# Fitting a nanobody around a loop leucine

One leucine stands out on this face of a putative anti-sigma factor antagonist from Terriglobia: it sits in a loop, while the rest of the binding site is helical. The binder is a nanobody, and each round tests substitutions on the incumbent, the best design so far. All the structures and binding effects here are computed, and none is measured.

Target sequence: MLMEISHTEIAPATAVVTLTGKLMMGPESAQIVNLVDDLMQRGKRIIVFDMGGVTAIDSTGIGRFIYTYNKLAGAGGDMRMAGATGHVFQTFKVSLLDKVFRFFPSVEDAVSAA

Starting nanobody: QVQLQESGGGLVAAGGSLRLSCAASGNTSSIYATGWYRQAPGKERELVASISRDGSTDYADSVKGRFTISRDNAKNTVYLAMASLKPEDTAVYYCAALAIYLPPGRDPNRYIETYWGQGTQVTVSS

Numbering runs sequentially along each chain, without an antibody scheme. At the start, the target's Leu96 lies among the binder's Ala33 (CDR1), Leu47 (framework) and Leu98 (CDR3).

## Round 1: S50V

Binding-wise, the S50V variant is predicted to be severely impaired. The binder's Ser50, in CDR2, grazes the target's Leu96 and Lys99, and with valine there is no reliable model of the complex. A branched, nonpolar side chain may fit poorly beside the lysine. Serine stays.

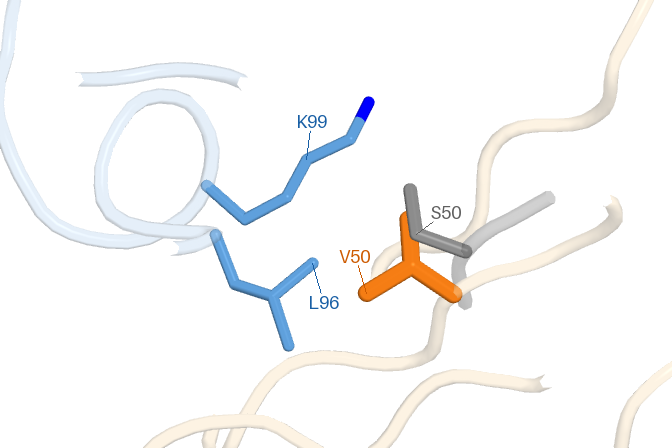
S50V, with the old side chain in gray, the new one in orange and the target's Leu96 and Lys99 in blue. Each close-up shows one of several predicted models, with close polar atoms joined by dashes; the text counts only contacts that most of the models share.

## Round 2: G35I

The binder with G35I is a far weaker predicted hit than the incumbent. Its Gly35, in CDR1, only brushes the target's Leu96. Isoleucine could in principle add hydrophobic contact, but the variant finds no convincing pose, which suggests there is no room for it. Glycine stays.

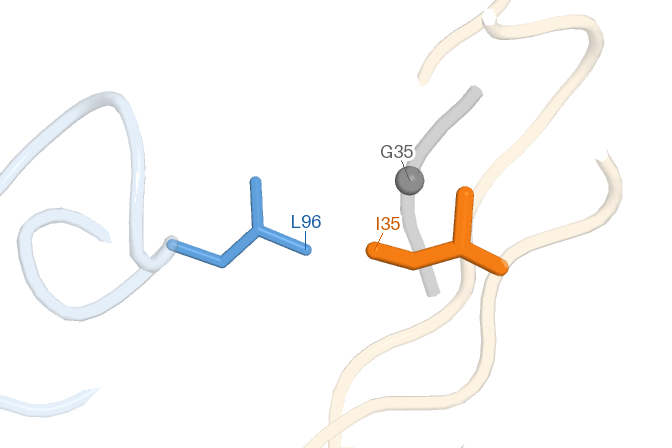
G35I beside the target's Leu96.

## Round 3: A33V

Applied to this binder, A33V is predicted to be detrimental to binding. The methyl group of Ala33 rests against the target's Leu96 and Lys99. Valine leaves the docking uncertain, perhaps because it overfills an already snug space, and is dropped.

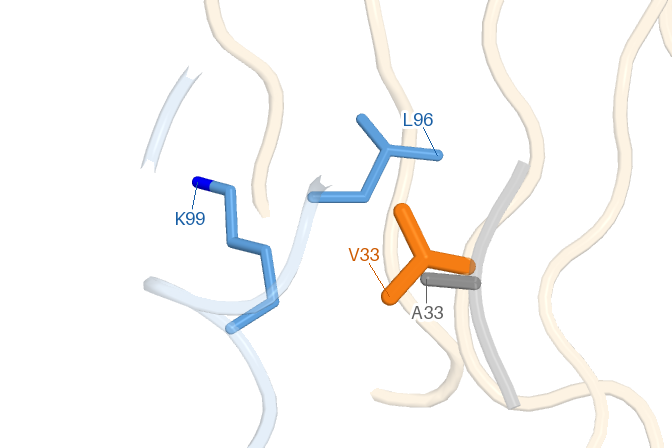
A33V with the target's Leu96 and Lys99.

## Round 4: L98Y

Predicted binding is impaired in the L98Y variant. The binder's Leu98 makes a hydrophobic match with the target's Leu96 and Leu97, and tyrosine yields no dependable complex. Its rigid ring and polar tip probably suit this patch less well, so leucine remains.

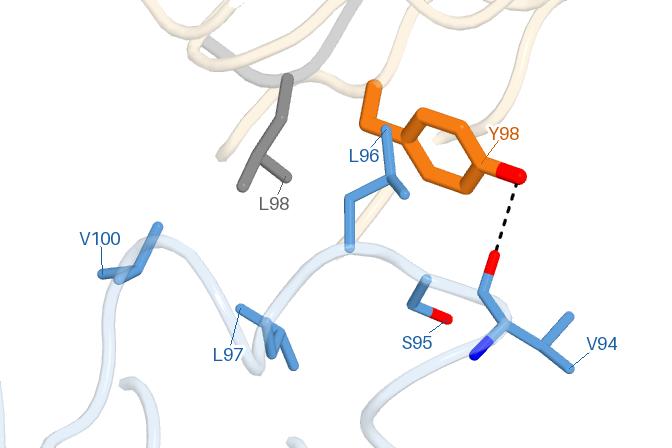
L98Y with the target's Val94, Ser95, Leu96, Leu97 and Val100.

## Round 5: S52Y/L98K

With S52Y/L98K, the binder is modelled as a weaker hit than the incumbent. Its Ser52, in CDR2, lies against the target's Lys99, and its Leu98 against Leu96 and Leu97. The variant cannot be placed with confidence. Bulk at 52, charge at 98 or both could be responsible, and neither substitution is kept.

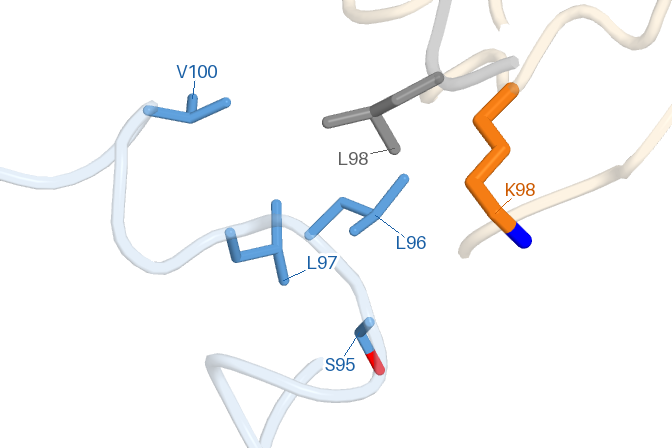
L98K with the target's Ser95, Leu96, Leu97 and Val100.

## Round 6: S52D

S52D is predicted to be neutral for binding the target. Aspartate sits against the target's Lys99 just as serine does, but the opposite charges form no salt bridge in the model. The starting design remains the incumbent.

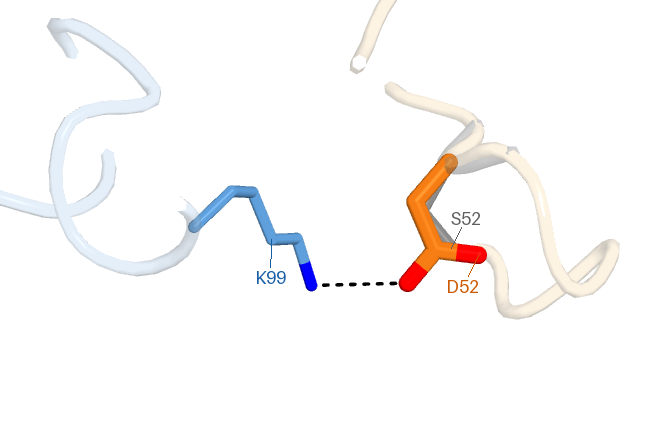
S52D near the target's Lys99, with the old binder laid onto the new pose.

## Round 7: S52G/R106K

In computed binding, the S52G/R106K variant is greatly improved. Without a side chain, binder position 52 now only skims the target's Lys99, which gains a hydrogen bond from the binder's Ser56. At 106, in CDR3, neither arginine nor lysine holds a steady target contact.

Glycine may give Lys99 room or let CDR2 relax, though this round cannot separate the two substitutions. Both go into the new incumbent.

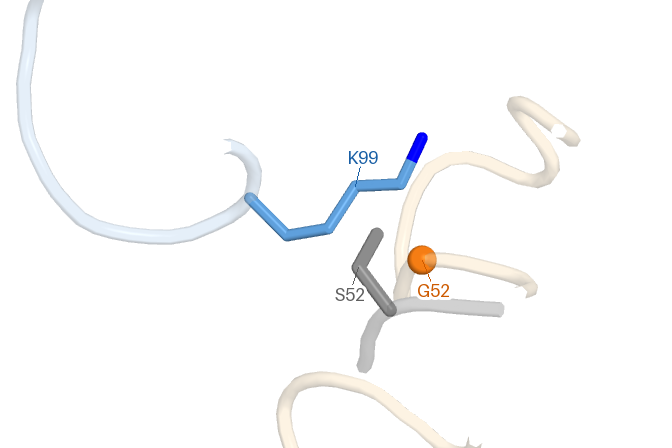
S52G beside the target's Lys99.

## Round 8: I112R

The binder with I112R is a stronger predicted hit than the incumbent. Its Ile112, in CDR3, contacts the target's Ile66 and Tyr69. Arginine keeps the Ile66 contact, plausibly through its long hydrocarbon stem.

The pose also shifts. The binder's Leu102 now meets the target's Asn70, and its Tyr111 settles against Ile66 and Tyr67. In exchange, its Ser56 loses the hydrogen bond to Lys99, and its Leu98 loses a contact with the target's Val100. The benefit may come from this reseating of CDR3 along the helix. I112R is carried forward.

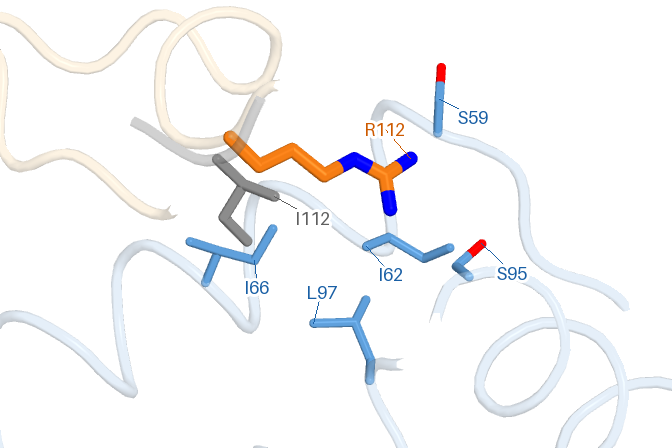
I112R with the target's Ser59, Ile62, Ile66, Ser95 and Leu97, the old binder laid onto the new pose.

## Round 9: S50E

Applied to this binder, S50E is predicted to be highly detrimental. Ser50 now rests against the target's Lys99, so an acid looks like a natural partner, yet glutamate produces no credible complex. Since valine also fares badly, size may matter more here than charge. Serine is retained.

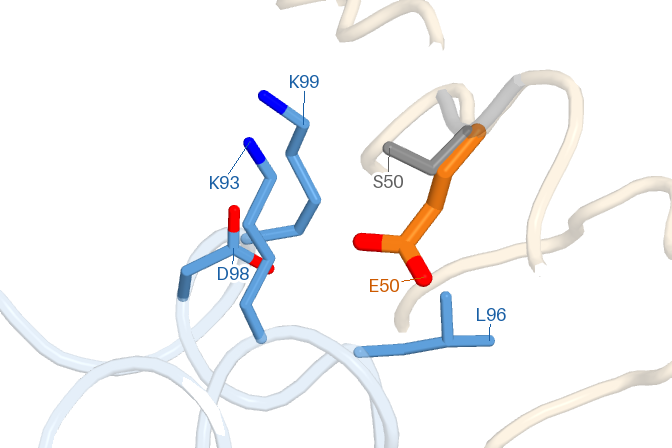
S50E laid onto the earlier design's pose, with the target's Lys93, Leu96, Asp98 and Lys99.

## Round 10: K106R

Binding-wise, the K106R variant is expected to be essentially unchanged. In the current pose, the binder's Lys106 forms a salt bridge with the target's Asp37 and leans on Tyr67. Arginine does the same, adding contact with Val33 and a hydrogen bond to Asn34 for no clear gain.

Lysine stays. The neutral reversal suggests that S52G drives the gain in round 7, although the pose has moved since then.

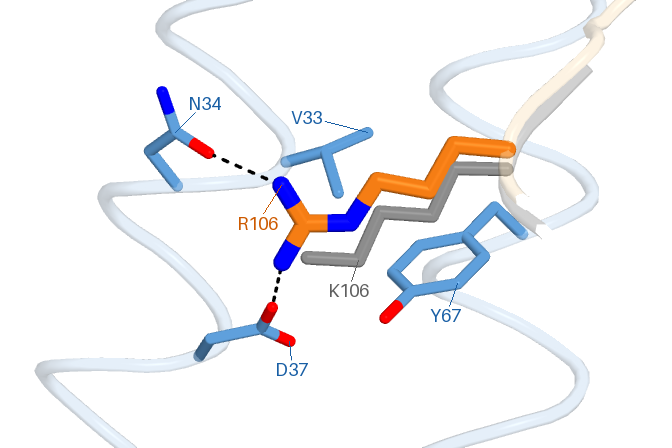
K106R with the target's Val33, Asn34, Asp37 and Tyr67.

## Round 11: G35T

With G35T, the binder is a much weaker computed hit than the incumbent. Glycine's light touch on the target's Leu96 gives way to an unresolved binding mode. Threonine is smaller and more polar than isoleucine, but apparently still too large, and is discarded.

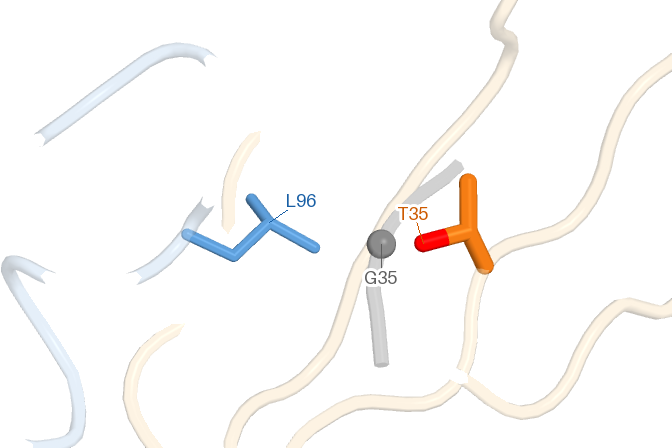
G35T next to the target's Leu96.

## Round 12: G35L

G35L is predicted to be very harmful to binding. Gly35 just reaches the target's Leu96, while the leucine variant has no trustworthy pose. Leucine branches farther from the backbone than isoleucine or threonine, so early branching alone seems not to be the trouble. The incumbent stands.

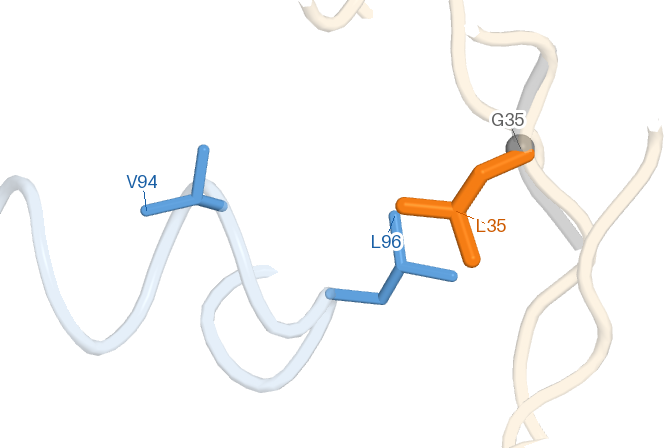
G35L laid onto the earlier design's pose, with the target's Val94 and Leu96.

## Round 13: I51P

Modelled binding is badly impaired in the I51P variant. The binder's Ile51, in CDR2, has only marginal contact with the target's Lys99, too little to explain why the docking becomes unreliable. Proline lacks a backbone NH and restricts the chain's shape, so it may distort the strand leading into the loop. Isoleucine stays.

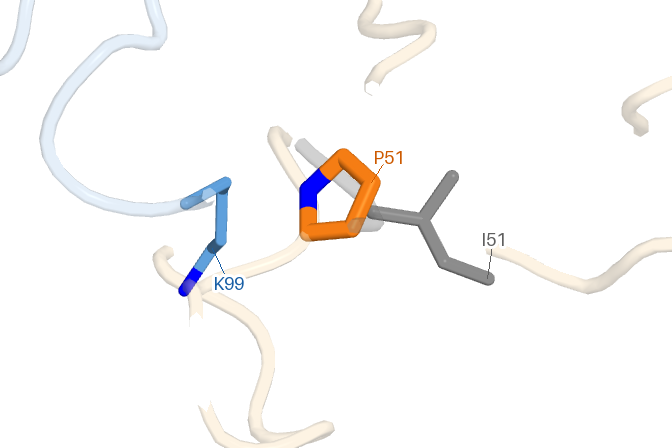
I51P laid onto the earlier design's pose, near the target's Lys99.

## Round 14: G52S/L98W

The binder with G52S/L98W is a far weaker predicted hit than the incumbent. Its Gly52 grazes the target's Lys99 and its Leu98 nestles against Leu96 and Leu97, but no clear arrangement emerges once both are replaced. Serine may take back useful space, and tryptophan may crowd the leucine patch. Their effects cannot be separated, and both are dropped.

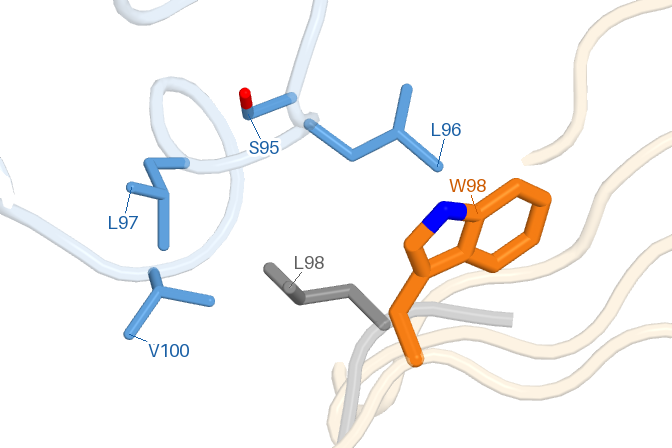
L98W with the target's Ser95, Leu96, Leu97 and Val100.

## Round 15: D58E

Applied to this binder, D58E is predicted to be detrimental. Asp58, in CDR2, forms a salt bridge with the target's Lys93 while lying near the like-charged Asp98. Glutamate keeps the bridge and adds packing against Lys93, and the binder's Lys106 gains a hydrogen bond to the target's Asn34. These contacts do not explain the decline. Aspartate remains.

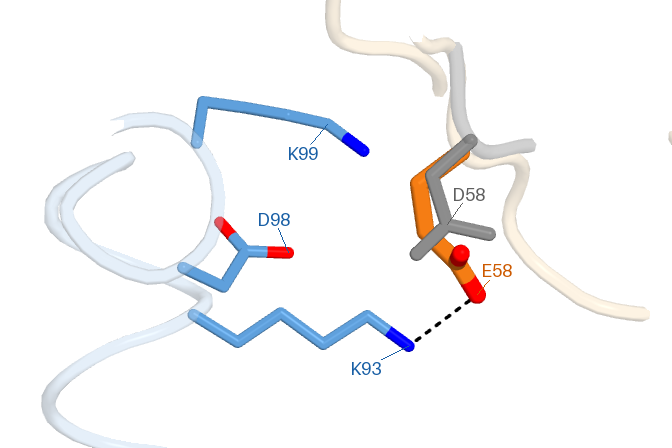
D58E with the target's Lys93, Asp98 and Lys99.

## Round 16: Y101K

Predicted binding is about the same for the Y101K variant. The binder's Tyr101, in CDR3, lightly touches the target's Asn70, and lysine makes no lasting contact. This side chain seems to contribute little, and the incumbent keeps its tyrosine.

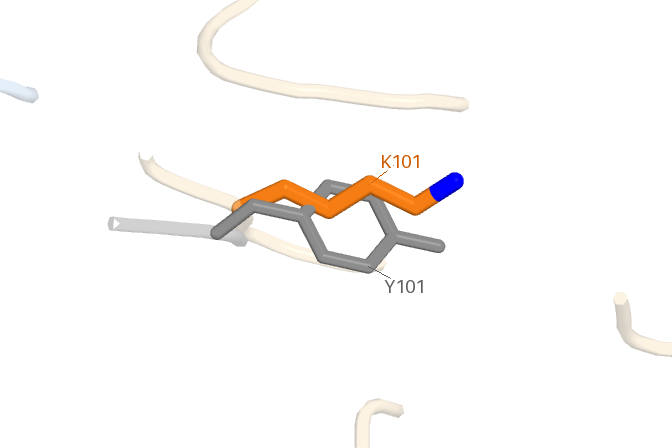
Y101K, with no target residue close enough to be drawn.

## Round 17: L102N

With L102N, the binder is modelled as a far stronger hit than the incumbent. At this CDR3 position, both leucine and asparagine lie against the target's Asn70, so the contacts alone do not account for the gain. A polar amide may be a better neighbour for Asn70 than a greasy side chain, though no hydrogen bond between them appears. L102N joins the incumbent.

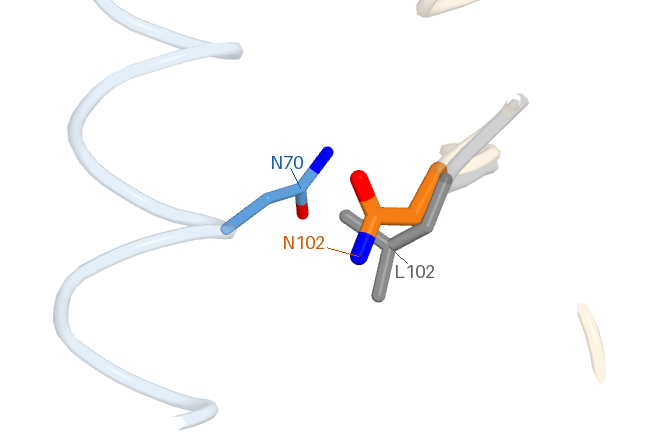
L102N beside the target's Asn70.

## Round 18: G35W

G35W is predicted to be strongly detrimental to binding the target. The largest side chain replaces a glycine already within reach of the target's Leu96, and no well-defined complex results. Crowding is again the likely cause, and glycine stays.

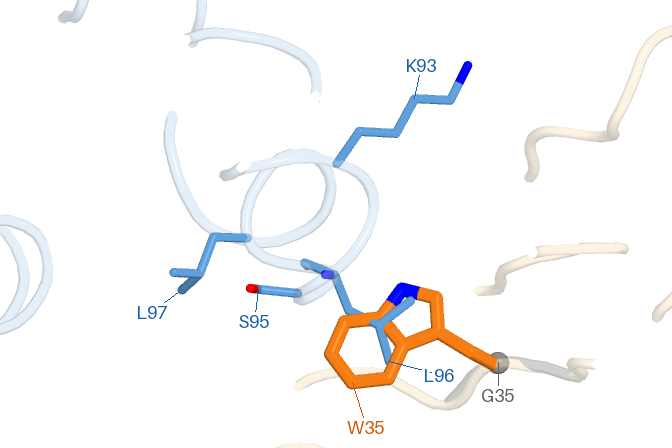
G35W laid onto the earlier design's pose, with the target's Lys93, Ser95, Leu96 and Leu97.

## Round 19: G52N

Binding-wise, the G52N variant is expected to be severely impaired. The binder's Gly52 sits at the edge of contact with the target's Lys99, and asparagine leaves the pose in doubt. This design may need glycine's small size or backbone freedom. That fits the earlier tie between serine and aspartate, since neither offers those features. Glycine is kept.

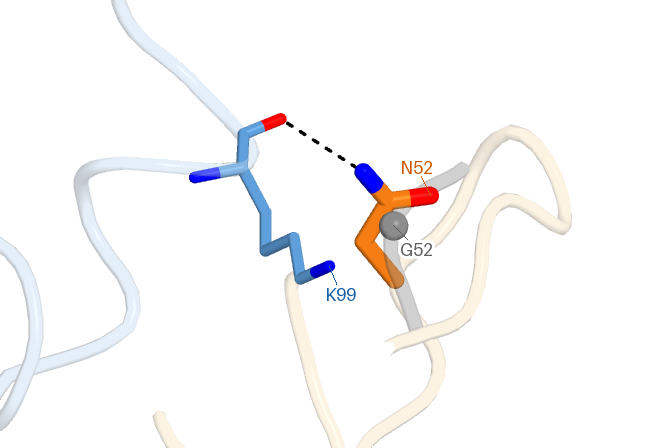
G52N near the target's Lys99.

## The final design: S52G/L102N/R106K/I112R

The best design is the incumbent from round 17, which carries S52G/L102N/R106K/I112R and is predicted to bind far better than the starting nanobody.

Final sequence: QVQLQESGGGLVAAGGSLRLSCAASGNTSSIYATGWYRQAPGKERELVASIGRDGSTDYADSVKGRFTISRDNAKNTVYLAMASLKPEDTAVYYCAALAIYNPPGKDPNRYRETYWGQGTQVTVSS

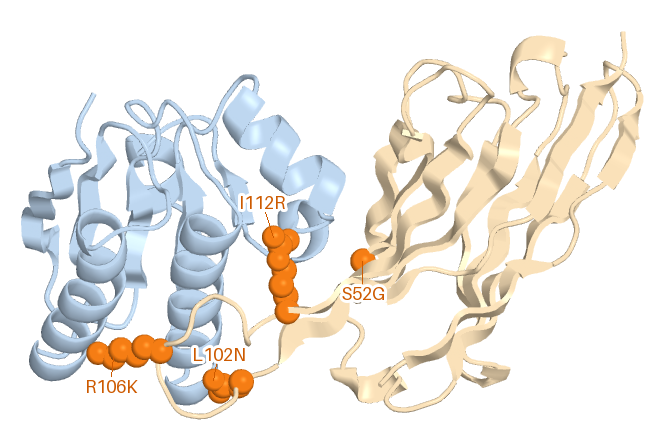
The final complex, with the target in pale blue, the binder in pale orange and the side chains that differ from the start as orange spheres.

## What this target wants from a binder

Around the target's Leu96, the predictions favor a close hydrophobic fit from the binder's Ala33, Leu47 and Leu98, with its Tyr37 hydrogen bonding to the backbone of the target's Val94. The binder's Tyr32 and Ile100 extend that surface over the target's Val100. Small residues do best nearby: glycine at binder positions 35 and 52, alanine at 33 and serine at 50. Aspartate is preferred to glutamate at 58, although its salt bridge to the target's Lys93 is absent from the final model.

Along the neighbouring helices, the predictions favor a CDR3 that mixes polar groups with packing. Its Asn102 meets the target's Asn70, which also hydrogen bonds to the binder's backbone at 101, a position that tolerates tyrosine or lysine. A positive side chain at 106, either lysine or arginine, pairs with the target's Asp37. The binder's Pro108, Tyr111 and Arg112 cover the target helix from Thr60 to Tyr67, with arginine preferred to isoleucine at 112.

The changes to avoid, by these predictions, are added bulk at binder positions 33, 35, 50 and 52, proline at 51, and tyrosine at 98. Lysine and tryptophan at 98 are also suspect, though each is tested only alongside another substitution.